Designing an antibody against an anti-sigma factor antagonist

Our target is an anti-sigma factor antagonist from Bacillales, or possibly one domain of it: MADINQIDDIVVVTLAGELDNLQANRIRSTISSSIFTGKVRGIIWDLSRLGFMDSAGIGLILGRMRDLAPYNGETFIINPSPTMEKIFNFSGLGSNIRHGSVESVIGEIGGVLYEK

We start from this antibody Fv, numbered sequentially along each chain: VH: DVQLQESGPSLVKPSQTLSLTCSVTGDSITDDIWSWIRKFPGNRLEYMGYVFDERITGYNPSLKSRISITRDTSKNQYYLDLNSVTTEDTATYYCANQGLAYWGQGTLVTVSA VL: DIVLTQSPATLSVTPGNSVSLSCRASQSVSNKLHWYQQKSHESPRLLIKYATTLESGIPSRFSGSGSGTDFTLSINSVETEDFGMYFCQQNGGGSITFGGGTKLEIK

In silico complex, binder last:
């Protein structure tokens, strides 16, 4: 189960249950199209309701983070399970993890935009 | 303390599958990431991949079509299978824990006719 | 993949002198850079984790510095047991990679 919403220049991907290959491919296609517009400055992966993610799901996040890098976009992973947090830390994503609300992370991205 | 020990054949023929076992003692392999690394002649190290469980693995893209890493928690072991080997797969193979802090002693595998 | 370039390839030193080994990443790895020692016929030994943190049981003559793309391993007053290969390793992005190594040998 996956919902993709764009709030201004931030894409919020909300995942629930388990992420299967069909959903992963749809998410990949949709987010890649959004990134190519050059108007996405951040992606927030909300894992609060996600029970499980396999290697394909992990690769989905890493691939989109790589796609966003030329645009200096930020990636955040919200509320991963303890198991997923261990795997993300091993994969070099530990600094991208947040525990809290989507609204607070959107504020973090916006704060960077107002910095002089 | 965690100890790792590689085991398997020291000689494999080209086109065969290289199969290795890592036996872990001193801790359970459950809920941790377990890795395979190899060192080629000439001292080049290559990270091969990891297993967490049956559904979560990560493989070096250069090996992805040939590599499989699996585990058996009842034996506290995890395994490397590398298909279709060539002489370029001759290396010393190591297993290692999550932080790559504890390594096995290594096992030399030679691929030759 | 992130390429780690180690220099020099070989470093000859008289015991008692101090040395520095370089590791440069092709793109930023933040502090996700780790240092290993490997002596002949031994497995790699973790020395420094996260660029600067000394692993438990490692002599204090070893130290690490740097962040981003430029990292240094320093050995203050090299001892005879320190000769061997030194590797850097990153997990700051993409697949885990290792540097090509620096051989530390007696002068």
């Amino acid at each position: 189960m996956a919902d993709i919403n764009q709030i201004d220049d931030i894409v919020v991907v909300t995942l629930a249950g388990e992420l299967d290959n069909l959903q992963a491919n749809r998410i990949r296609s949709t987010i890649s199209s959004s990134i190519f517009t050059g108007k996405v400055r951040g992606i927030i992966w909300d894992l609060s309701r996600l029970g499980f993610m396999d290697s394909a799901g992990i690769g989905l996040i890493l691939g989109r983070m790589r796609d966003l890098a030329p645009y200096n976009g930020e990636t955040f992973i919200i509320n991963p399970s303890p198991t997923m947090e261990k795997i993300f830390n091993f994969s070099g994503l530990g600094s991208n993890i947040r525990h809290g609300s989507v609204e607070s992370v959107i504020g973090e991205i916006g704060g960077v935009l107002y910095e002089k | 303390d965690v100890q790792l020990q590689e085991s398997g054949p020291s000689l494999v023929k080209p086109s065969q599958t290289l199969s290795l076992t890592c036996s872990v003692t001193g801790d359970s392999i459950t809920d941790d990431i377990w890795s395979w690394i190899r060192k080629f002649p000439g001292n080049r190290l290559e990270y091969m991949g990891y297993v967490f469980d049956e559904r979560i693995t990560g493989y070096n893209p250069s090996l992805k079509s040939r590599i499989s890493i699996t585990r058996d928690t009842s034996k506290n072991q995890y395994y490397l299978d590398l298909n279709s080997v060539t002489t370029e797969d001759t290396a010393t193979y190591y297993c290692a824990n999550q932080g790559l802090a504890y390594w096995g002693q290594g096992t030399l595998v030679t691929v030759s006719a | 993949d992130i390429v780690l370039t180690q220099s020099p390839a070989t470093l000859s030193v008289t015991p008692g002198n101090s040395v520095s080994l370089s590791c440069r990443a092709s793109q930023s790895v933040s502090n996700k850079l780790h240092w290993y020692q490997q002596k002949s016929h031994e497995s790699p030994r973790l020395l420094i984790k996260y660029a600067t943190t000394l692993e438990s049981g490692i002599p204090s003559r070893f130290s690490g510095s740097g962040s981003g793309t430029d990292f240094t391993l320093s050995i203050n007053s090299v001892e005879t047991e320190d000769f061997g290969m030194y590797f850097c390793q990153q997990n700051g992005g993409g697949s885990i990679t290792f540097g090509g190594g620096t051989k530390l040998e007696i002068k």

Every structure and binding outcome here is a computer prediction, and none has been measured.

We begin in CDR-H2 with heavy I56M. The isoleucine rests against the target's F52 and I87. In this mutant, predicted recognition of the target is far poorer. The model finds no reliable binding pose, which suggests that a flexible methionine cannot stand in for a compact, branched side chain. We keep the starting design as the parent.

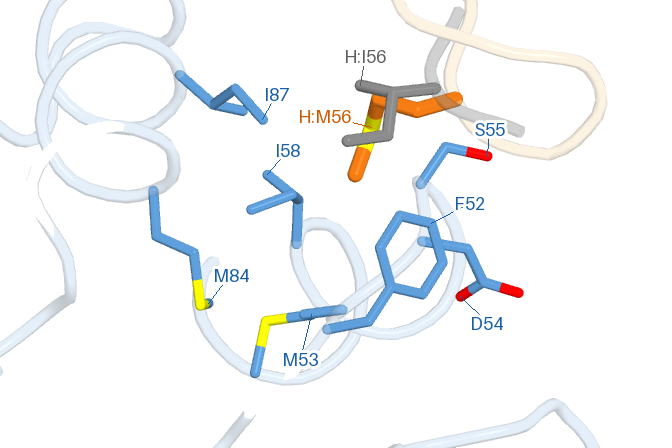
Heavy I56M near target F52 and I87, with the old side chain gray, the new one orange and target residues blue. Only one of the repeated predictions is pictured each time, with dashes for its possible hydrogen bonds; the text counts only contacts that most of the models share.

Next come heavy R55Y and light I96L. The arginine forms a salt bridge with target E18, lies against target F52 and bonds backbone to backbone with target S55. Light I96, in CDR-L3, touches target F90. Here's what the pair does: it sharply lowers predicted affinity. No dependable pose emerges. Losing the positive charge may matter, but either replacement could be responsible.

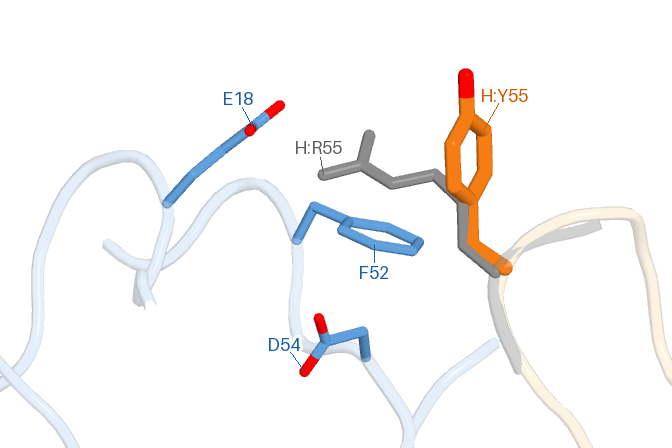
Heavy R55Y, overlaid on the parent's pose, with target E18, F52 and D54.

Now take heavy T57I with heavy Q98G. The threonine's backbone hydrogen-bonds to target S55, and the glutamine, in CDR-H3, leans on target K86. When we evaluate binding, the combination is predicted to hurt. The pose is too uncertain to tell us why, and the parent stays.

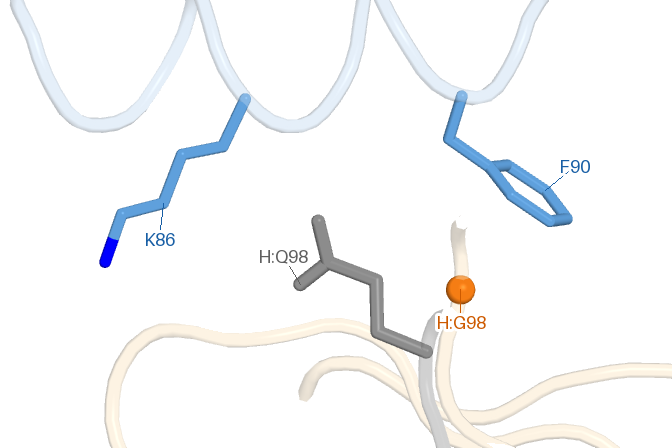
Heavy Q98G with target K86 and F90.

This mutant combines heavy D31Q, I33M and R55N. In CDR-H1, the backbone of D31 bonds to target K86, and I33 sits against target I87 and F90. Heavy R55 reaches target E18, F52 and S55. With these replacements, the modelled hold on the target loosens greatly. Polar and hydrophobic contacts are altered together, and without a trustworthy pose we cannot separate their effects.

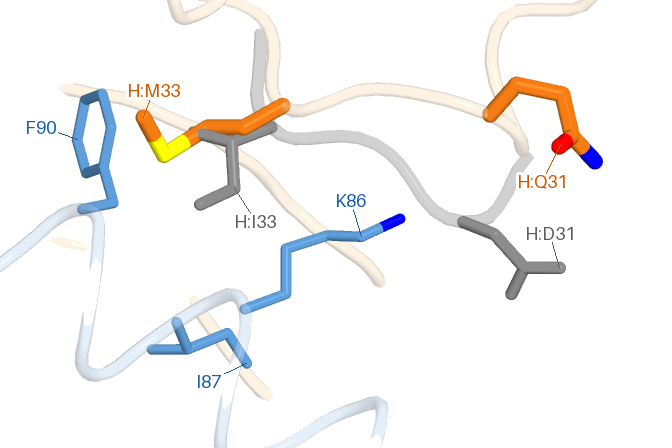
Heavy I33M and D31Q, overlaid on the parent's pose, with target K86, I87 and F90.

Consider heavy R55E and I56F, together with light N91Y. The heavy pair shares a contact with target F52, while light N91 only grazes target residues N89 through G92. The predicted verdict is strongly destabilizing for binding, with no clear pose. A glutamate could repel target E18, and either new ring could crowd the interface, but these are guesses.

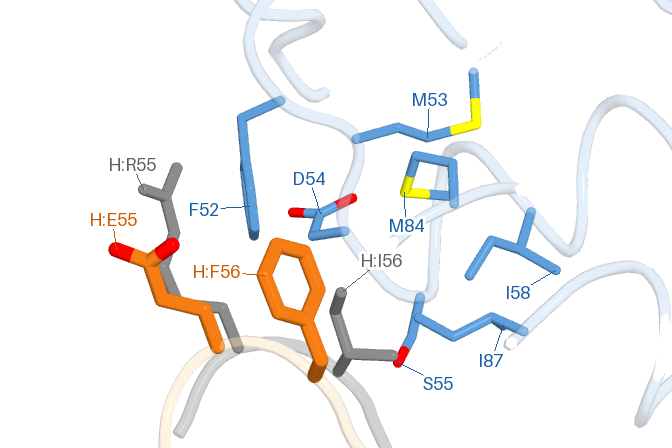
Heavy I56F and R55E, overlaid on the parent's pose, with target residues including F52, D54 and I87.

Then we have heavy I56G and T57S, at the positions that meet target F52, I87 and S55. In this mutant, computed recognition is much poorer, and the antibody has no convincing placement. Glycine removes a hydrophobic side chain and probably makes the loop floppier, though the serine may contribute too.

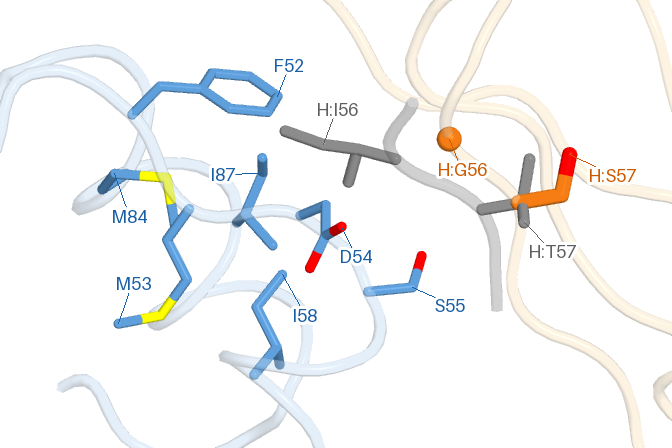
Heavy I56G and T57S, overlaid on the parent's pose, with target residues including F52, S55 and I87.

Heavy D53T changes a CDR-H2 residue that has no steady contact with the target. Here's what it does: it raises predicted affinity greatly, and this mutant becomes the parent. The threonine makes no steady contact either, but the interface shifts. Heavy I56 trades target F52 for target D54, heavy F52 gains target K86, and light K32 gains target G92, while heavy Y47 leaves target F90. Perhaps threonine reshapes the loop, or removing a negative charge eases the approach to acidic target residues.

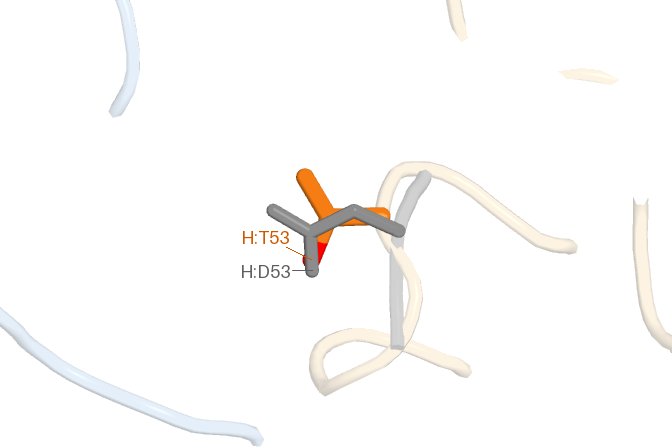
Heavy D53T, with no target residue close enough to draw.

On that parent we try heavy I56P, where the isoleucine now touches target D54 and I87. Evaluated for binding, proline is predicted to hurt badly, and it yields no reliable pose. It constrains the backbone and has less reach. Together with the methionine result, this suggests that isoleucine's particular shape matters.

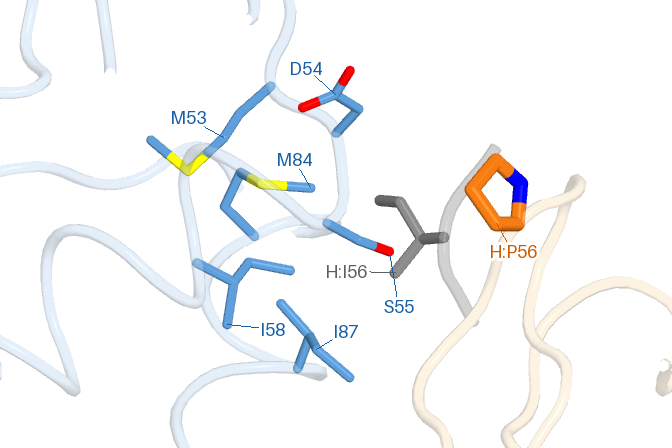
Heavy I56P, overlaid on the parent's pose, with target residues including D54, I58 and I87.

Heavy S35E, in CDR-H1, replaces a small serine that just brushes target F90. With glutamate, the predicted hold loosens greatly. The model cannot settle on a pose, plausibly because a larger, charged group is costly to bury beside an aromatic ring.

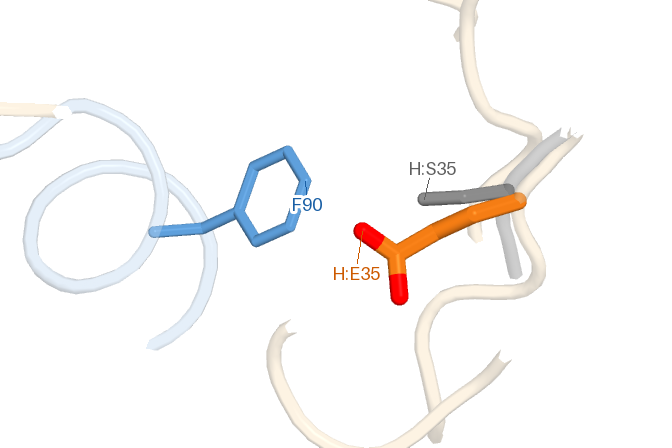
Heavy S35E, overlaid on the parent's pose, with target F90.

Now heavy R55G on its own. In this parent, the arginine lies against target F52 and its backbone bonds to target S55. The computed verdict is strongly destabilizing for binding. Glycine keeps no steady contact, heavy Y50 loses target I87, and heavy I56 loses target D54, although heavy Y47 regains target F90. The arginine seems to help seat the whole loop.

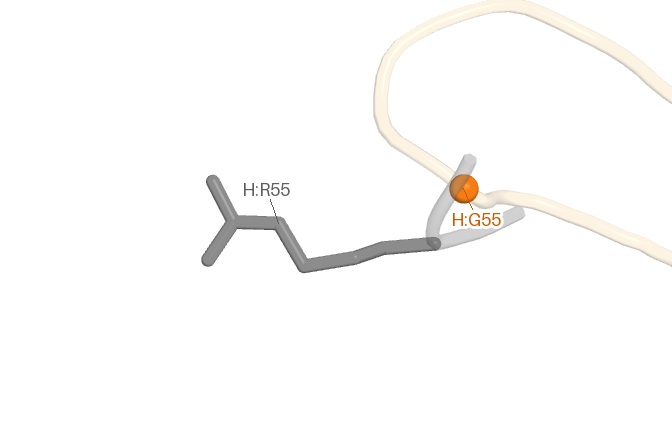
Heavy R55G, with the parent overlaid on the mutant's pose and no target residue close enough to draw.

We turn to heavy I33H with R55Y. The isoleucine contacts target K86, I87 and F90, and the arginine meets target F52 and S55. In this mutant, predicted recognition is far poorer, with no credible pose. A polar histidine may suit that largely hydrophobic helix face badly, but losing the arginine could be explanation enough.

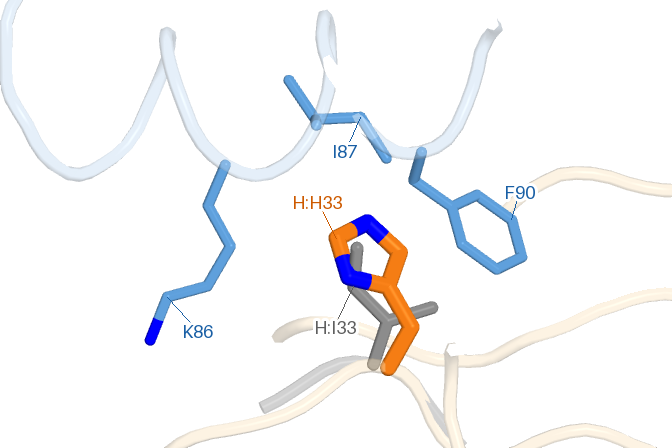
Heavy I33H, overlaid on the parent's pose, with target K86, I87 and F90.

Heavy Y50W enlarges a CDR-H2 ring that rests on target I87 and F90. Here's what that does: it lowers predicted affinity. Tryptophan touches the same residues, so the contacts don't explain the loss. Its extra bulk may simply fit less well.

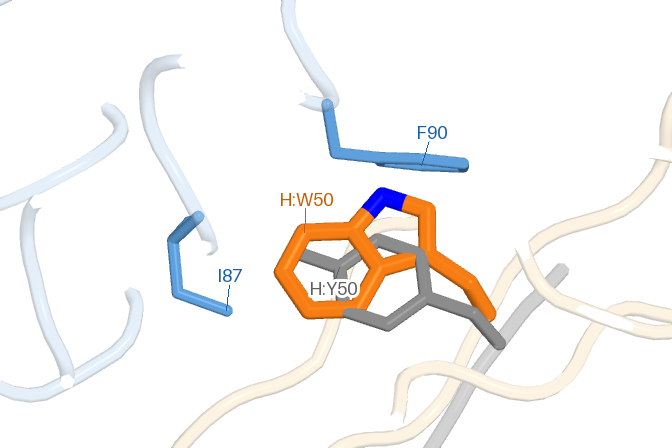
Heavy Y50W with target I87 and F90.

The next mutant pairs heavy Y50W with heavy D31N, changing the ring on target I87 and F90 and the residue whose backbone bonds to target K86. Our evaluation predicts that this hurts binding badly. Both positions keep their contacts. Heavy F52 loses target K86, while heavy I56 picks up target F52 and heavy Q98 picks up target F90. The drop exceeds that of tryptophan alone, so the aspartate's charge may be useful near the lysine.

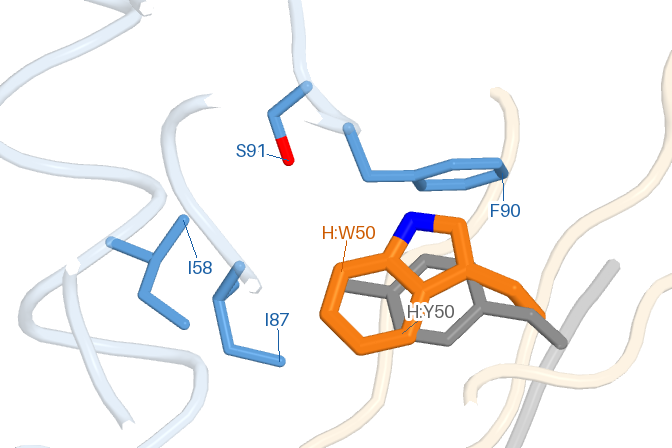
Heavy Y50W in the double mutant, with target I58, I87, F90 and S91.

Now heavy T57I appears with light G93M. The threonine's backbone bonds to target S55, and the glycine, in CDR-L3, has no steady target contact. With this pair, the modelled hold tightens, and both replacements pass into the parent. Heavy I57 keeps the backbone bond, and heavy I56 gains target I58. Light M93 settles against target M65 and R66, bonding to the latter through its own backbone. Reaching this additional helical surface is a plausible source of the gain, though neither replacement is tested alone.

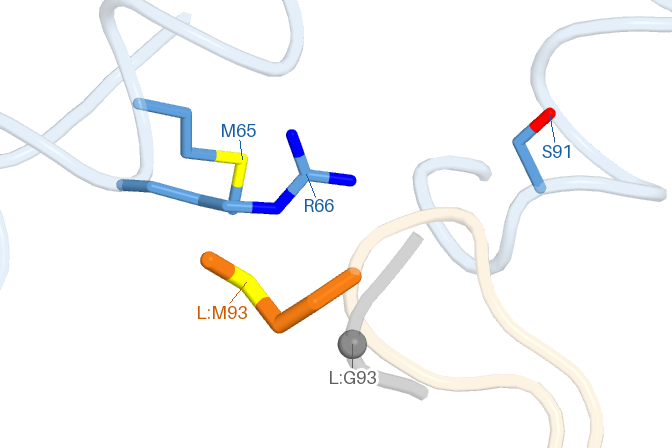
Light G93M with target M65, R66 and S91.

We follow with heavy Q98G, light K32N and light G92S. The glutamine now barely reaches target K86 and F90. The lysine, in CDR-L1, touches target G92 and hydrogen-bonds to target S95, and light G92 skims target S91. The predicted verdict is stabilizing for binding, so we carry all three forward.

Light N32 hydrogen-bonds to the backbone of target G92, while heavy G98 and light S92 remain marginal. Light M93 adds a backbone bond with target S91 and heavy I56 gains target M53, although heavy D32 loses its salt bridge to target K86. The shorter asparagine may allow a closer fit, but the credit belongs to the set. Notice that heavy T57I and Q98G, unfavorable together earlier, now coexist, so context appears to matter.

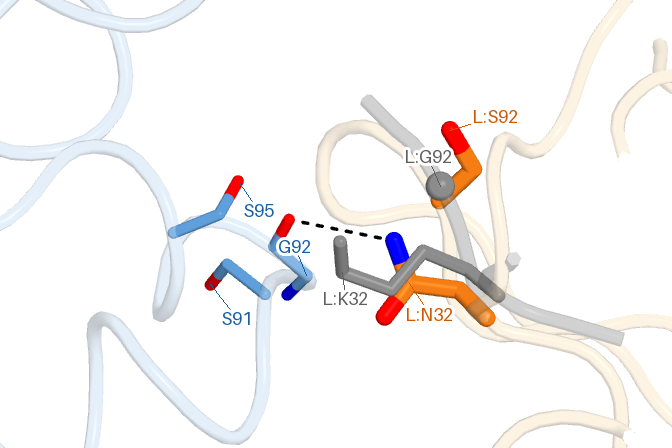
Light K32N and G92S with target S91, G92 and S95.

Light G94V changes a CDR-L3 glycine that bonds backbone to backbone with target S91. In this mutant, predicted recognition is poorer, and we keep the parent. Valine presses against target L62 and S91, but the glycine's bond disappears, as does the bond from light M93 to target R66. The loop probably needs a backbone shape that glycine adopts more easily.

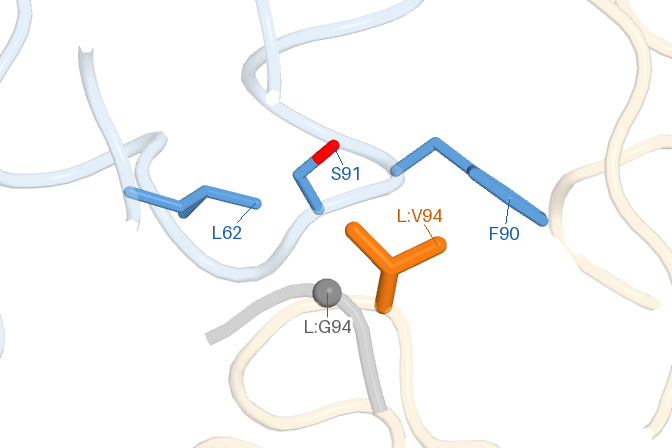
Light G94V with target L62, F90 and S91.

That leaves as our best design the one with heavy D53T, T57I and Q98G and light K32N, G92S and G93M. It has a confidently modelled interface and is predicted to bind far better than the start: VH: DVQLQESGPSLVKPSQTLSLTCSVTGDSITDDIWSWIRKFPGNRLEYMGYVFTERIIGYNPSLKSRISITRDTSKNQYYLDLNSVTTEDTATYYCANGGLAYWGQGTLVTVSA VL: DIVLTQSPATLSVTPGNSVSLSCRASQSVSNNLHWYQQKSHESPRLLIKYATTLESGIPSRFSGSGSGTDFTLSINSVETEDFGMYFCQQNSMGSITFGGGTKLEIK

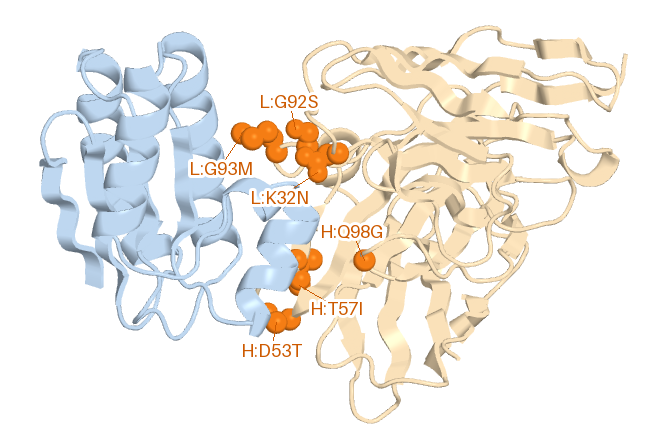
The final complex, with the target pale blue, the antibody pale orange and the changed side chains as orange spheres.

So what does this target want? The predictions favor hydrophobic cover for its helical I87 and F90, supplied by heavy I33, Y50 and F52 and light I96. They favor isoleucine at heavy 56, against target M53, D54, I58 and I87, and arginine at heavy 55, which in the final design lies on target F52 and forms a salt bridge with target D54. They also favor aspartate at heavy 31, near target K86, and threonine over aspartate at heavy 53, even without direct contact.

On the light chain, the favored arrangement has asparagines at 32 and 91 bonding to the target's backbone, methionine at 93 reaching target M65, and glycine at 94 bonding with target S91. The predictions discourage glutamate at heavy 35, tryptophan at heavy 50, the replacements tried at heavy 55 and 56, and added side-chain packing that costs CDR-L3 its backbone hydrogen bonds.